# Side-chain swaps in a nanobody against a DUF3562 protein

The target is a DUF3562 domain-containing protein.

Target sequence: MSSHPPVDRQPAPQARAPRSADEIEKDFLDLMMSGIPADIAHDKFERLWDETNALAASTMMTSQALPYIALLKRMHTAFDERYPRRAG

Starting nanobody, numbered sequentially along its chain: EVQLLESGGGEVQPGGSLRLSCAASGFTFSSSTLSWYRQAPGKQREWVSTIDKRYETLYAESVKGRFTISRDNAKNTLYLQMSSLRAEDTAVYYCAKFTVDIGPGVKDYVGLYWGQGTLVTVKP

Predicted starting complex, target first:
């Protein structure tokens, strides 16, 4: 018997165009300067994080991953300090 | 413990199709960035495709338009639908989980967890 159909509330996979770490960081810095509500900021951050994460993963066997890994670390540290979540 | 188990490999004629599956356990599948890699005989392991938790995908140039990555979060399963297969697609295919651990008081960790692989042979 086949797998569960993905149609049930999961979005279809969507191909993305790769961006450089510098392009992603520009959007991150704009987010950090935006002054928007924290819940919206967390959603925007998670999108940048996921994009950078996927690019790091796709380049992990080469030196091209290094800028993405460094950006992940910088974004995590800066964002967590600026927009902390309560534990639990 | 992170566990990844690939299946669905086999022999296929050029131009044929196969679907690979990767059963995952030991981590929160729905929040993970997941990839397929492959290793042809005598070559380095190379990246094929990645899908994130938002279903955004990336593909190596050599497979664009022929391979489709997908995930079923209810089954904790990653898929690779391969079509228009060529002899150069012959390889062991690996499921991989990309992990970034960053936290106070611990060293950062960035790395890939690998499955055992499943062999795909495209007959000449």
């Amino acid at each position: 018997m086949s797998s569960h159909p993905p149609v049930d509330r999961q979005p279809a996979p969507q191909a993305r165009a790769p961006r450089s770490a510098d392009e992603i960081e520009k959007d991150f810095l704009d987010l950090m300067m935006s002054g928007i509500p924290a819940d919206i900021a967390h959603d925007k951050f998670e999108r940048l994080w996921d994009e950078t994460n996927a690019l790091a993963a796709s380049t992990m066997m080469t030196s091209q991953a290094l800028p993405y890994i460094a950006l992940l670390k910088r974004m995590h540290t800066a964002f967590d300090e600026r927009y902390p979540r309560r534990a639990g | 413990e992170v566990q990844l188990l690939e299946s669905g490999g086999g022999e296929v004629q050029p131009g044929g199709s196969l679907r690979l599956s990767c059963a995952a356990s030991g981590f929160t599948f729905s929040s993970s960035t997941l990839s397929w890699y492959r290793q042809a005989p005598g070559k380095q392991r190379e990246w094929v495709s990645t899908i994130d938790k938002r279903y955004e995908t990336l593909y190596a140039e050599s497979v664009k338009g022929r391979f489709t990555i997908s995930r079923d979060n209810a089954k904790n399963t990653l898929y690779l639908q391969m079509s228009s297969l060529r002899a150069e697609d012959t390889a062991v295919y690996y499921c991989a989980k990309f992990t970034v651990d960053i936290g106070p008081g611990v060293k950062d960790y960035v790395g890939l967890y690998w499955g055992q692989g499943t062999l795909v042979t495209v007959k000449p």

All structures and shifts in binding are computed predictions, untested by experiment.

## Asp52Asn and Val110Ile

In the binder, CDR2 Asp52 forms a salt bridge with target Arg16 but lies against target Asp50, while CDR3 Val110 touches target Met60 and Ile69. What do asparagine and isoleucine do here?

Result: The pair is expected to enhance affinity, and this candidate becomes the parent for further swaps. Asn52 hydrogen-bonds to the target's Asp50 backbone, and Ile110 meets target Ile69 and Lys73. Removing repulsion between the aspartates may outweigh the lost salt bridge.

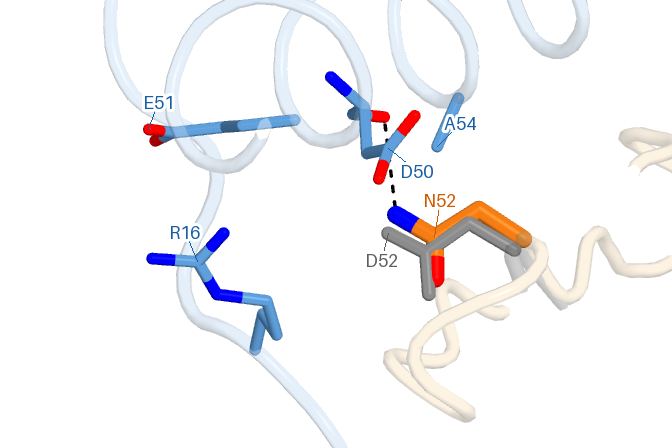
Asp52Asn, old side chain gray and new orange, with target Arg16, Asp50, Glu51 and Ala54 in blue. These views use one predicted model apiece and draw its polar contacts as dashes; the text counts only contacts that most of the models share.

## Thr33Tyr, Ser35Arg and Ile102Leu

In CDR1, Thr33 touches target Asn53 and Ser35 grazes target Ala57; CDR3 Ile102 rests on target Lys73 and His76. How does swapping all three turn out?

Result: Binding is predicted to weaken sharply, so the parent stays. No reliable bound arrangement emerges, perhaps because the larger CDR1 residues crowd the target helix.

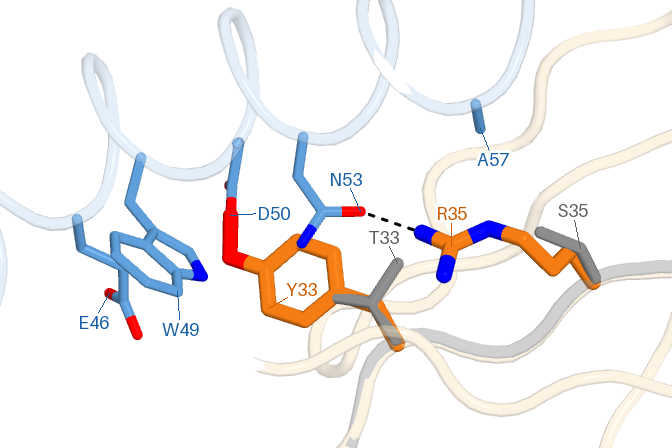
Thr33Tyr and Ser35Arg near target Asp50, Asn53 and Ala57, with the parent overlaid on the new pose.

## Leu58Phe and Asp101Arg

CDR2 Leu58 sits against target Ala54 and Leu55, whereas CDR3 Asp101 has no lasting target contact. What follows from phenylalanine and arginine?

Result: These swaps are predicted to strengthen binding and are kept. Phe58 retains both contacts and reaches target Arg16 and Pro18, while binder Trp47 and Thr50 gain hydrogen bonds to target Ser58. Arg101 finds no steady partner, making the ring's broader packing the likelier cause.

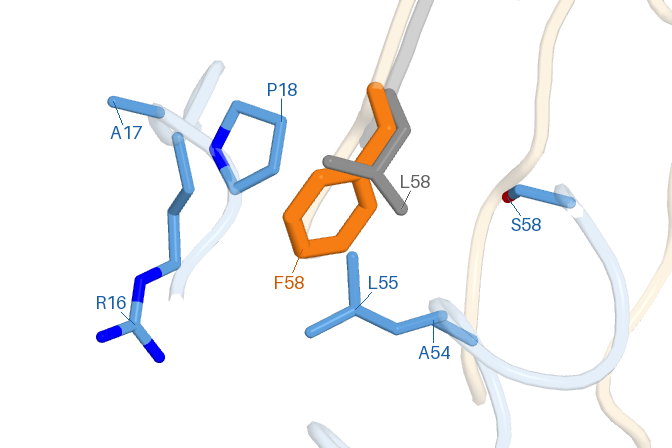
Leu58Phe among target Arg16, Pro18, Ala54 and Leu55.

## Phe58Glu and Gly103Val

Binder Phe58 spans the target's loop and helix, and CDR3 Gly103 brushes target His76. How do glutamate and valine compare?

Result: This candidate is expected to reduce affinity greatly and is dropped. Neither new residue holds a target contact, and binder Thr33 loses its packing. A carboxylate probably suits the largely nonpolar patch poorly.

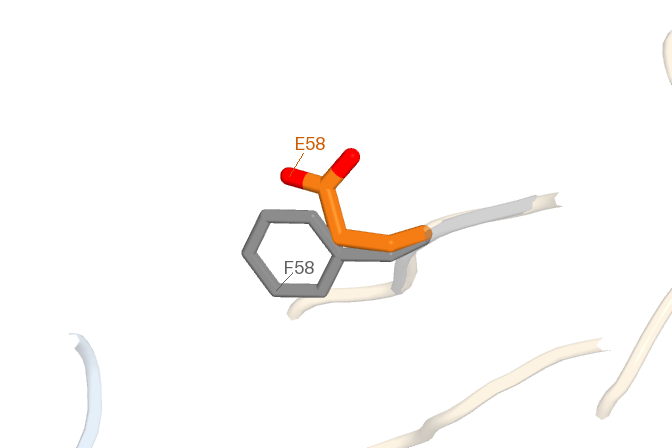
Phe58Glu, with the parent overlaid on the new pose and no target residue near enough to draw.

## Thr57Gln and Phe58Met

CDR2 Thr57 hydrogen-bonds to the backbone of target Gln14, Ala15 and Arg16, and neighbouring Phe58 covers target Arg16, Pro18, Ala54 and Leu55. What if both become flexible chains?

Result: The parent stands, as the swaps are predicted to weaken binding substantially. The binder shifts, Gln57 only skims target Gln14, and Met58 keeps just the helix contacts. Both swaps seem to loosen the hold on the target loop.

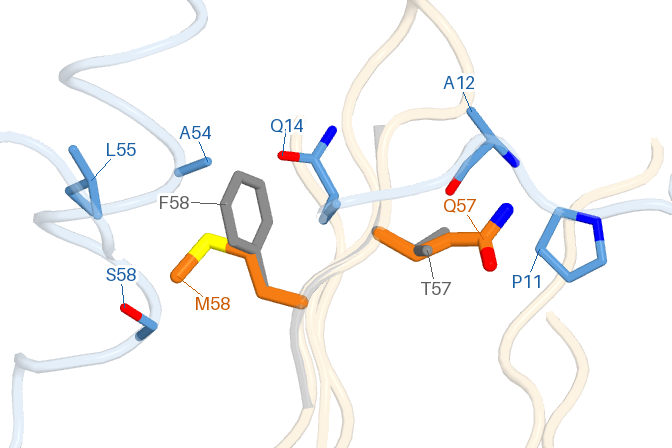
Thr57Gln and Phe58Met near target Gln14, Ala54 and Leu55, with the parent overlaid on the new pose.

## Arg54Leu and Ile102Met

CDR2 Arg54 forms salt bridges with target Glu46 and Asp50, close to the like-charged target Arg47. Binder Ile102 touches target Leu72, Lys73 and His76. What do leucine and methionine change?

Result: Affinity is expected to stay about level, and the parent is retained. Leu54 lies against target Arg47 and Asp50, and Met102 against target Lys73 and His76. Less repulsion, plus a new bridge from binder Lys53 to target Glu46, may offset the lost charge pairs.

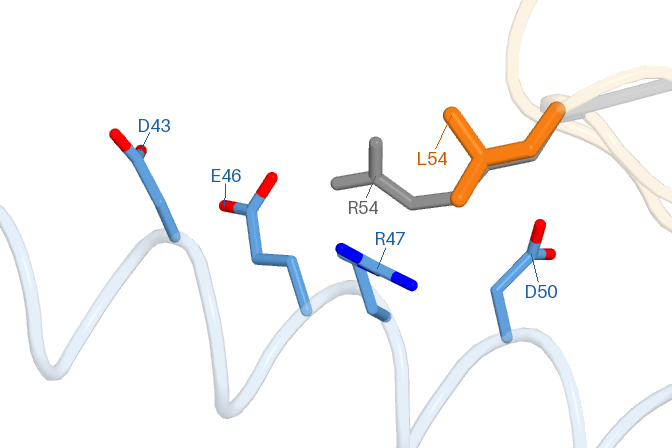
Arg54Leu beside target Asp43, Glu46, Arg47 and Asp50.

## Lys53Arg, Tyr59Trp and Thr99Val

In CDR2, Lys53 leans on target Asp50 and Tyr59 grazes target Ala15; CDR3 Thr99 lacks a steady target partner. How does this candidate fare?

Result: It is expected to enhance affinity and becomes the parent. Arg53 adds a salt bridge to target Asp50, while Trp59 and Val99 gain no contacts. The bridge is a plausible cause, although the other swaps could help shape the binder's loops.

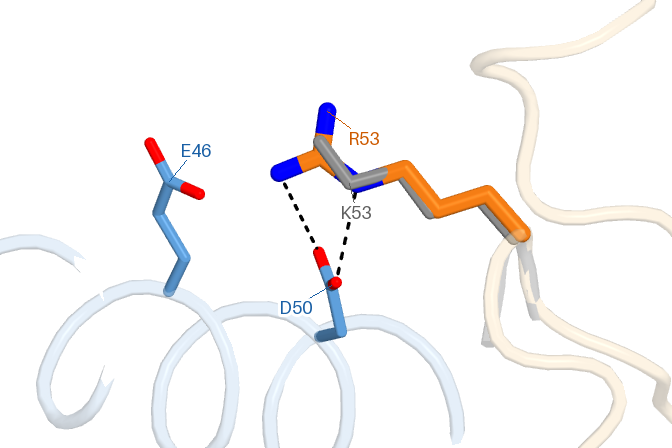
Lys53Arg with target Glu46 and Asp50.

## Thr50Ile and Thr57Asn

CDR2 Thr50 touches target Ala54 and hydrogen-bonds to target Ser58, while binder Thr57 bonds to the target loop's backbone. What happens when both are replaced?

Result: Much weaker binding is predicted, and neither swap is kept. Ile50 contacts target Ala54 and Ala57 but has no hydroxyl for target Ser58, and Asn57 lets go of the loop. Hydrogen bonds lost at both sites probably contribute.

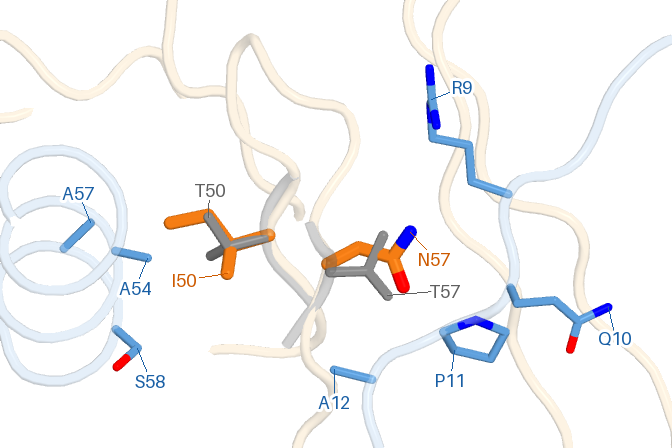
Thr50Ile and Thr57Asn near target Pro11, Ala54 and Ser58, with the parent overlaid on the new pose.

## Ser35Arg and Leu112Ile

Binder Ser35 just reaches target Ala57, and CDR3 Leu112 rests on target Met60. What do arginine and isoleucine bring?

Result: They are expected to reduce affinity steeply and are discarded. The binder cannot be placed with confidence, so contacts offer no explanation. Both Ser35Arg candidates behave this way, suggesting too little room for arginine.

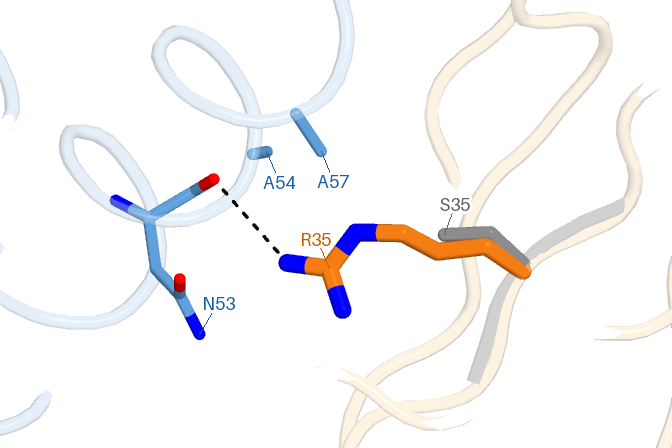
Ser35Arg near target Asn53, Ala54 and Ala57, with the parent overlaid on the new pose.

## Thr33Ser, Thr57Val and Asp108Glu

Binder Thr33 touches target Asn53 and Ala54, Thr57's hydroxyl bonds to the target's Ala15 backbone, and CDR3 Asp108 meets target Lys73. How does this trio of swaps compare?

Result: It is predicted to weaken binding markedly, leaving the parent in place. Ser33 hydrogen-bonds to target Asn53, and Glu108 forms a salt bridge with target Lys73. Val57 preserves the backbone pairing but loses the Ala15 bond, which may matter more than those gains.

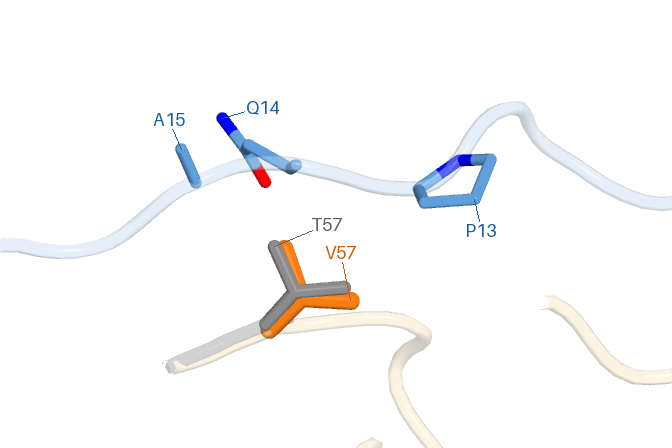
Thr57Val alongside target Pro13, Gln14 and Ala15.

## Arg53Lys, Phe58Tyr and Ile110Arg

Binder Arg53 pairs with target Asp50, Phe58 spans the target's loop and helix, and Ile110 touches target Met60, Ile69 and Lys73. What is the effect of changing all three?

Result: The swaps are expected to reduce affinity and are left behind. Tyr58 keeps phenylalanine's contacts, Lys53 loses the salt bridge, and Arg110 touches only target Met60 and Ile69. The missing bridge, or a charge on that nonpolar surface, could be responsible.

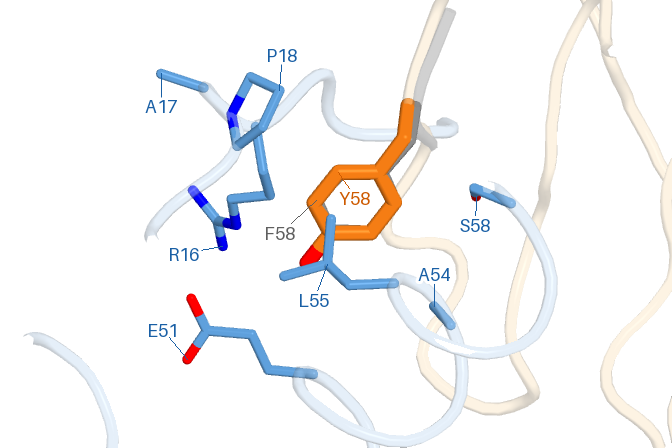
Phe58Tyr among target Arg16, Pro18, Ala54 and Leu55.

## Thr50Ile and Arg54Asn

Binder Thr50 bonds to target Ser58, and binder Arg54 pairs with target Glu46 and Asp50. Where do isoleucine and asparagine lead?

Result: A large loss of affinity is expected, so the parent remains. Asn54 hydrogen-bonds to target Asp50, and Ile50 touches target Ala54 and Ala57, but target Ser58 again loses its bonds to binder positions 47 and 50. Since an earlier candidate tolerates losing Arg54, suspicion falls mainly on Thr50Ile.

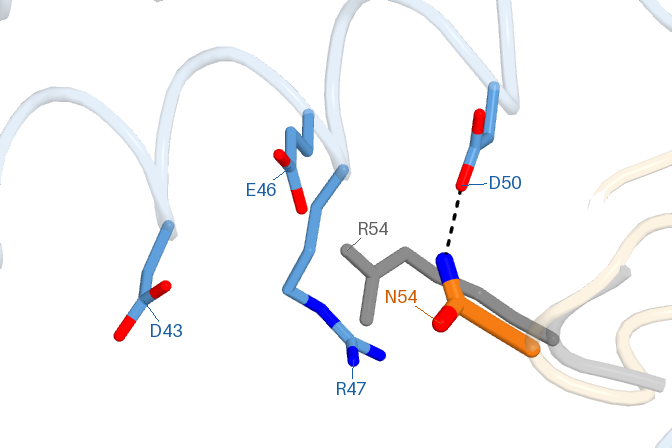
Arg54Asn beside target Glu46, Arg47 and Asp50.

## Glu56Gln and Leu112Ile

CDR2 Glu56 forms a salt bridge with target Arg16, and binder Leu112 contacts target Met60. What comes of an amide and a differently branched chain?

Result: The pair is predicted to weaken binding greatly and is set aside. Ile112 still meets target Met60, but Gln56 merely brushes target Arg47, Asp50 and Glu51. Binder Tyr55 and Thr57 lose hydrogen bonds to the target loop, suggesting that the bridge helps position it.

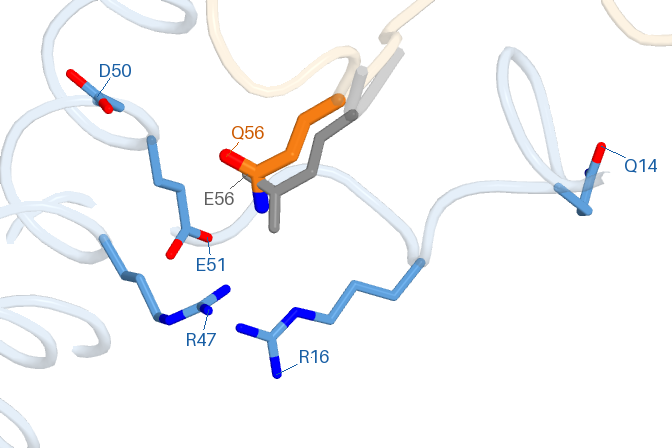
Glu56Gln with target Arg16, Arg47, Asp50 and Glu51.

## Thr33Tyr, Phe58Trp and Ile110Met

Binder Thr33 touches target Asn53 and Ala54; Phe58 covers target Arg16, Pro18, Ala54 and Leu55; Ile110 meets target Met60, Ile69 and Lys73. How do longer side chains fare?

Result: Far lower affinity is expected, and the parent is unchanged. Tyr33 bonds to target Asp50 and Met110 touches target Ile69 and Leu72, but Trp58 misses target Pro18 and Leu55. The hydrogen bonds to target Ser58 also vanish, so added bulk may disturb the fit.

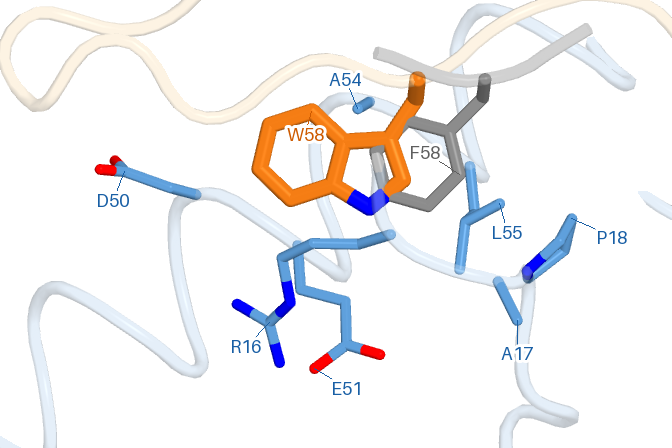
Phe58Trp near target Arg16, Pro18, Ala54 and Leu55.

## Thr50Gln and Arg53His

Binder Thr50 sits at target Ala54 and Ser58, while binder Arg53 pairs with target Asp50. What do glutamine and histidine do?

Result: They are predicted to weaken binding severely and are not adopted. The modelled complex is too uncertain to read contacts from, though glutamine may be too long and histidine, mostly neutral, a poor partner for aspartate.

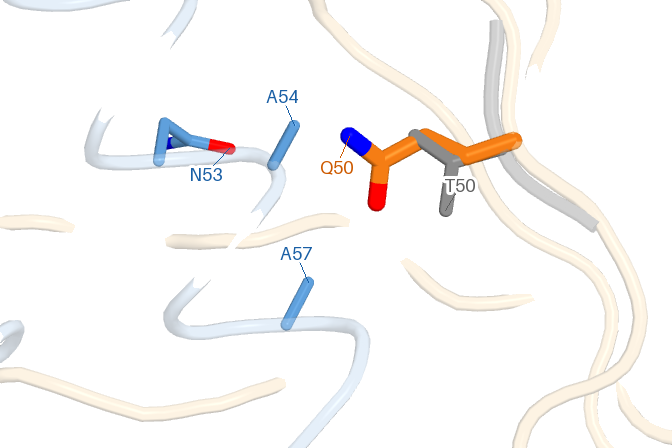
Thr50Gln near target Asn53, Ala54 and Ala57, with the parent overlaid on the new pose.

## Tyr55Gly and Glu56Asp

CDR2 Tyr55 lies on target Gln10 and Pro11 and hydrogen-bonds to target Gln10 and Gln14; binder Glu56 pairs with target Arg16. What follows from shortening both?

Result: This is expected to reduce affinity sharply, and the parent is kept. Neither new residue holds a target contact, and binder Thr57 loses its loop bonds. The ring and glutamate's reach probably help secure that loop.

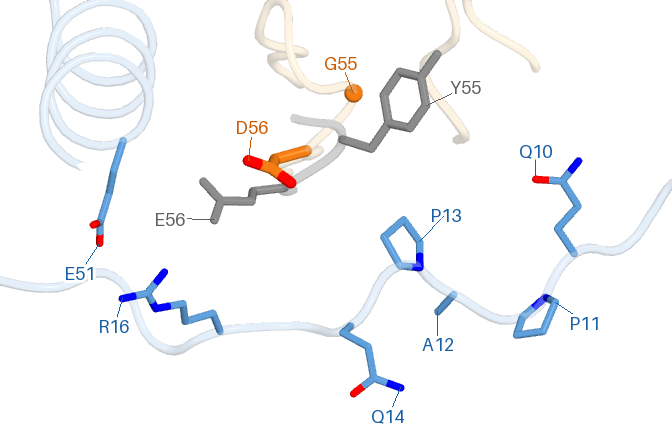
Tyr55Gly and Glu56Asp with target Gln10, Pro11, Gln14 and Arg16.

## The overall best design

The top candidate carries Asp52Asn, Lys53Arg, Leu58Phe, Tyr59Trp, Thr99Val, Asp101Arg and Val110Ile. Its interface is confidently modelled, and it is predicted to bind far more strongly than the starting nanobody.

Final sequence: EVQLLESGGGEVQPGGSLRLSCAASGFTFSSSTLSWYRQAPGKQREWVSTINRRYETFWAESVKGRFTISRDNAKNTLYLQMSSLRAEDTAVYYCAKFVVRIGPGVKDYIGLYWGQGTLVTVKP

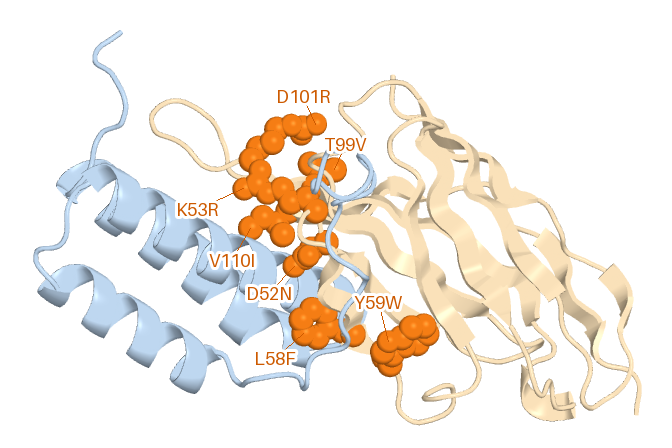
The final complex, target pale blue and binder pale orange, with side chains that differ from the start as orange spheres.

## What this target wants

Because the swaps come in groups, preferences at single positions are inferences. Along the target loop from Gln10 to Pro18, the predictions favor a CDR2 with aromatic Tyr55, acidic Glu56, hydroxyl-bearing Thr57 and a Phe58 ring that also reaches the helix. Near target Asp50, they favor neutral Asn52 and positive Arg53 in the binder, with some latitude at position 54. The binder's small, polar Thr50 suits target Ser58.

CDR3 Phe98, Val100, Ile102, Ile110 and Leu112 supply hydrophobic packing around target Trp49, Met60, Ile69 and Leu72, while framework Tyr37, Trp47 and Trp114 cover target Ala57, Ser58 and Met61.

The predictions argue against bulk at binder positions 33, 35 and 50, losing the hydroxyl at 50 or 57, neutralizing or shortening Glu56, and putting a charged, flexible or larger side chain in place of Phe58.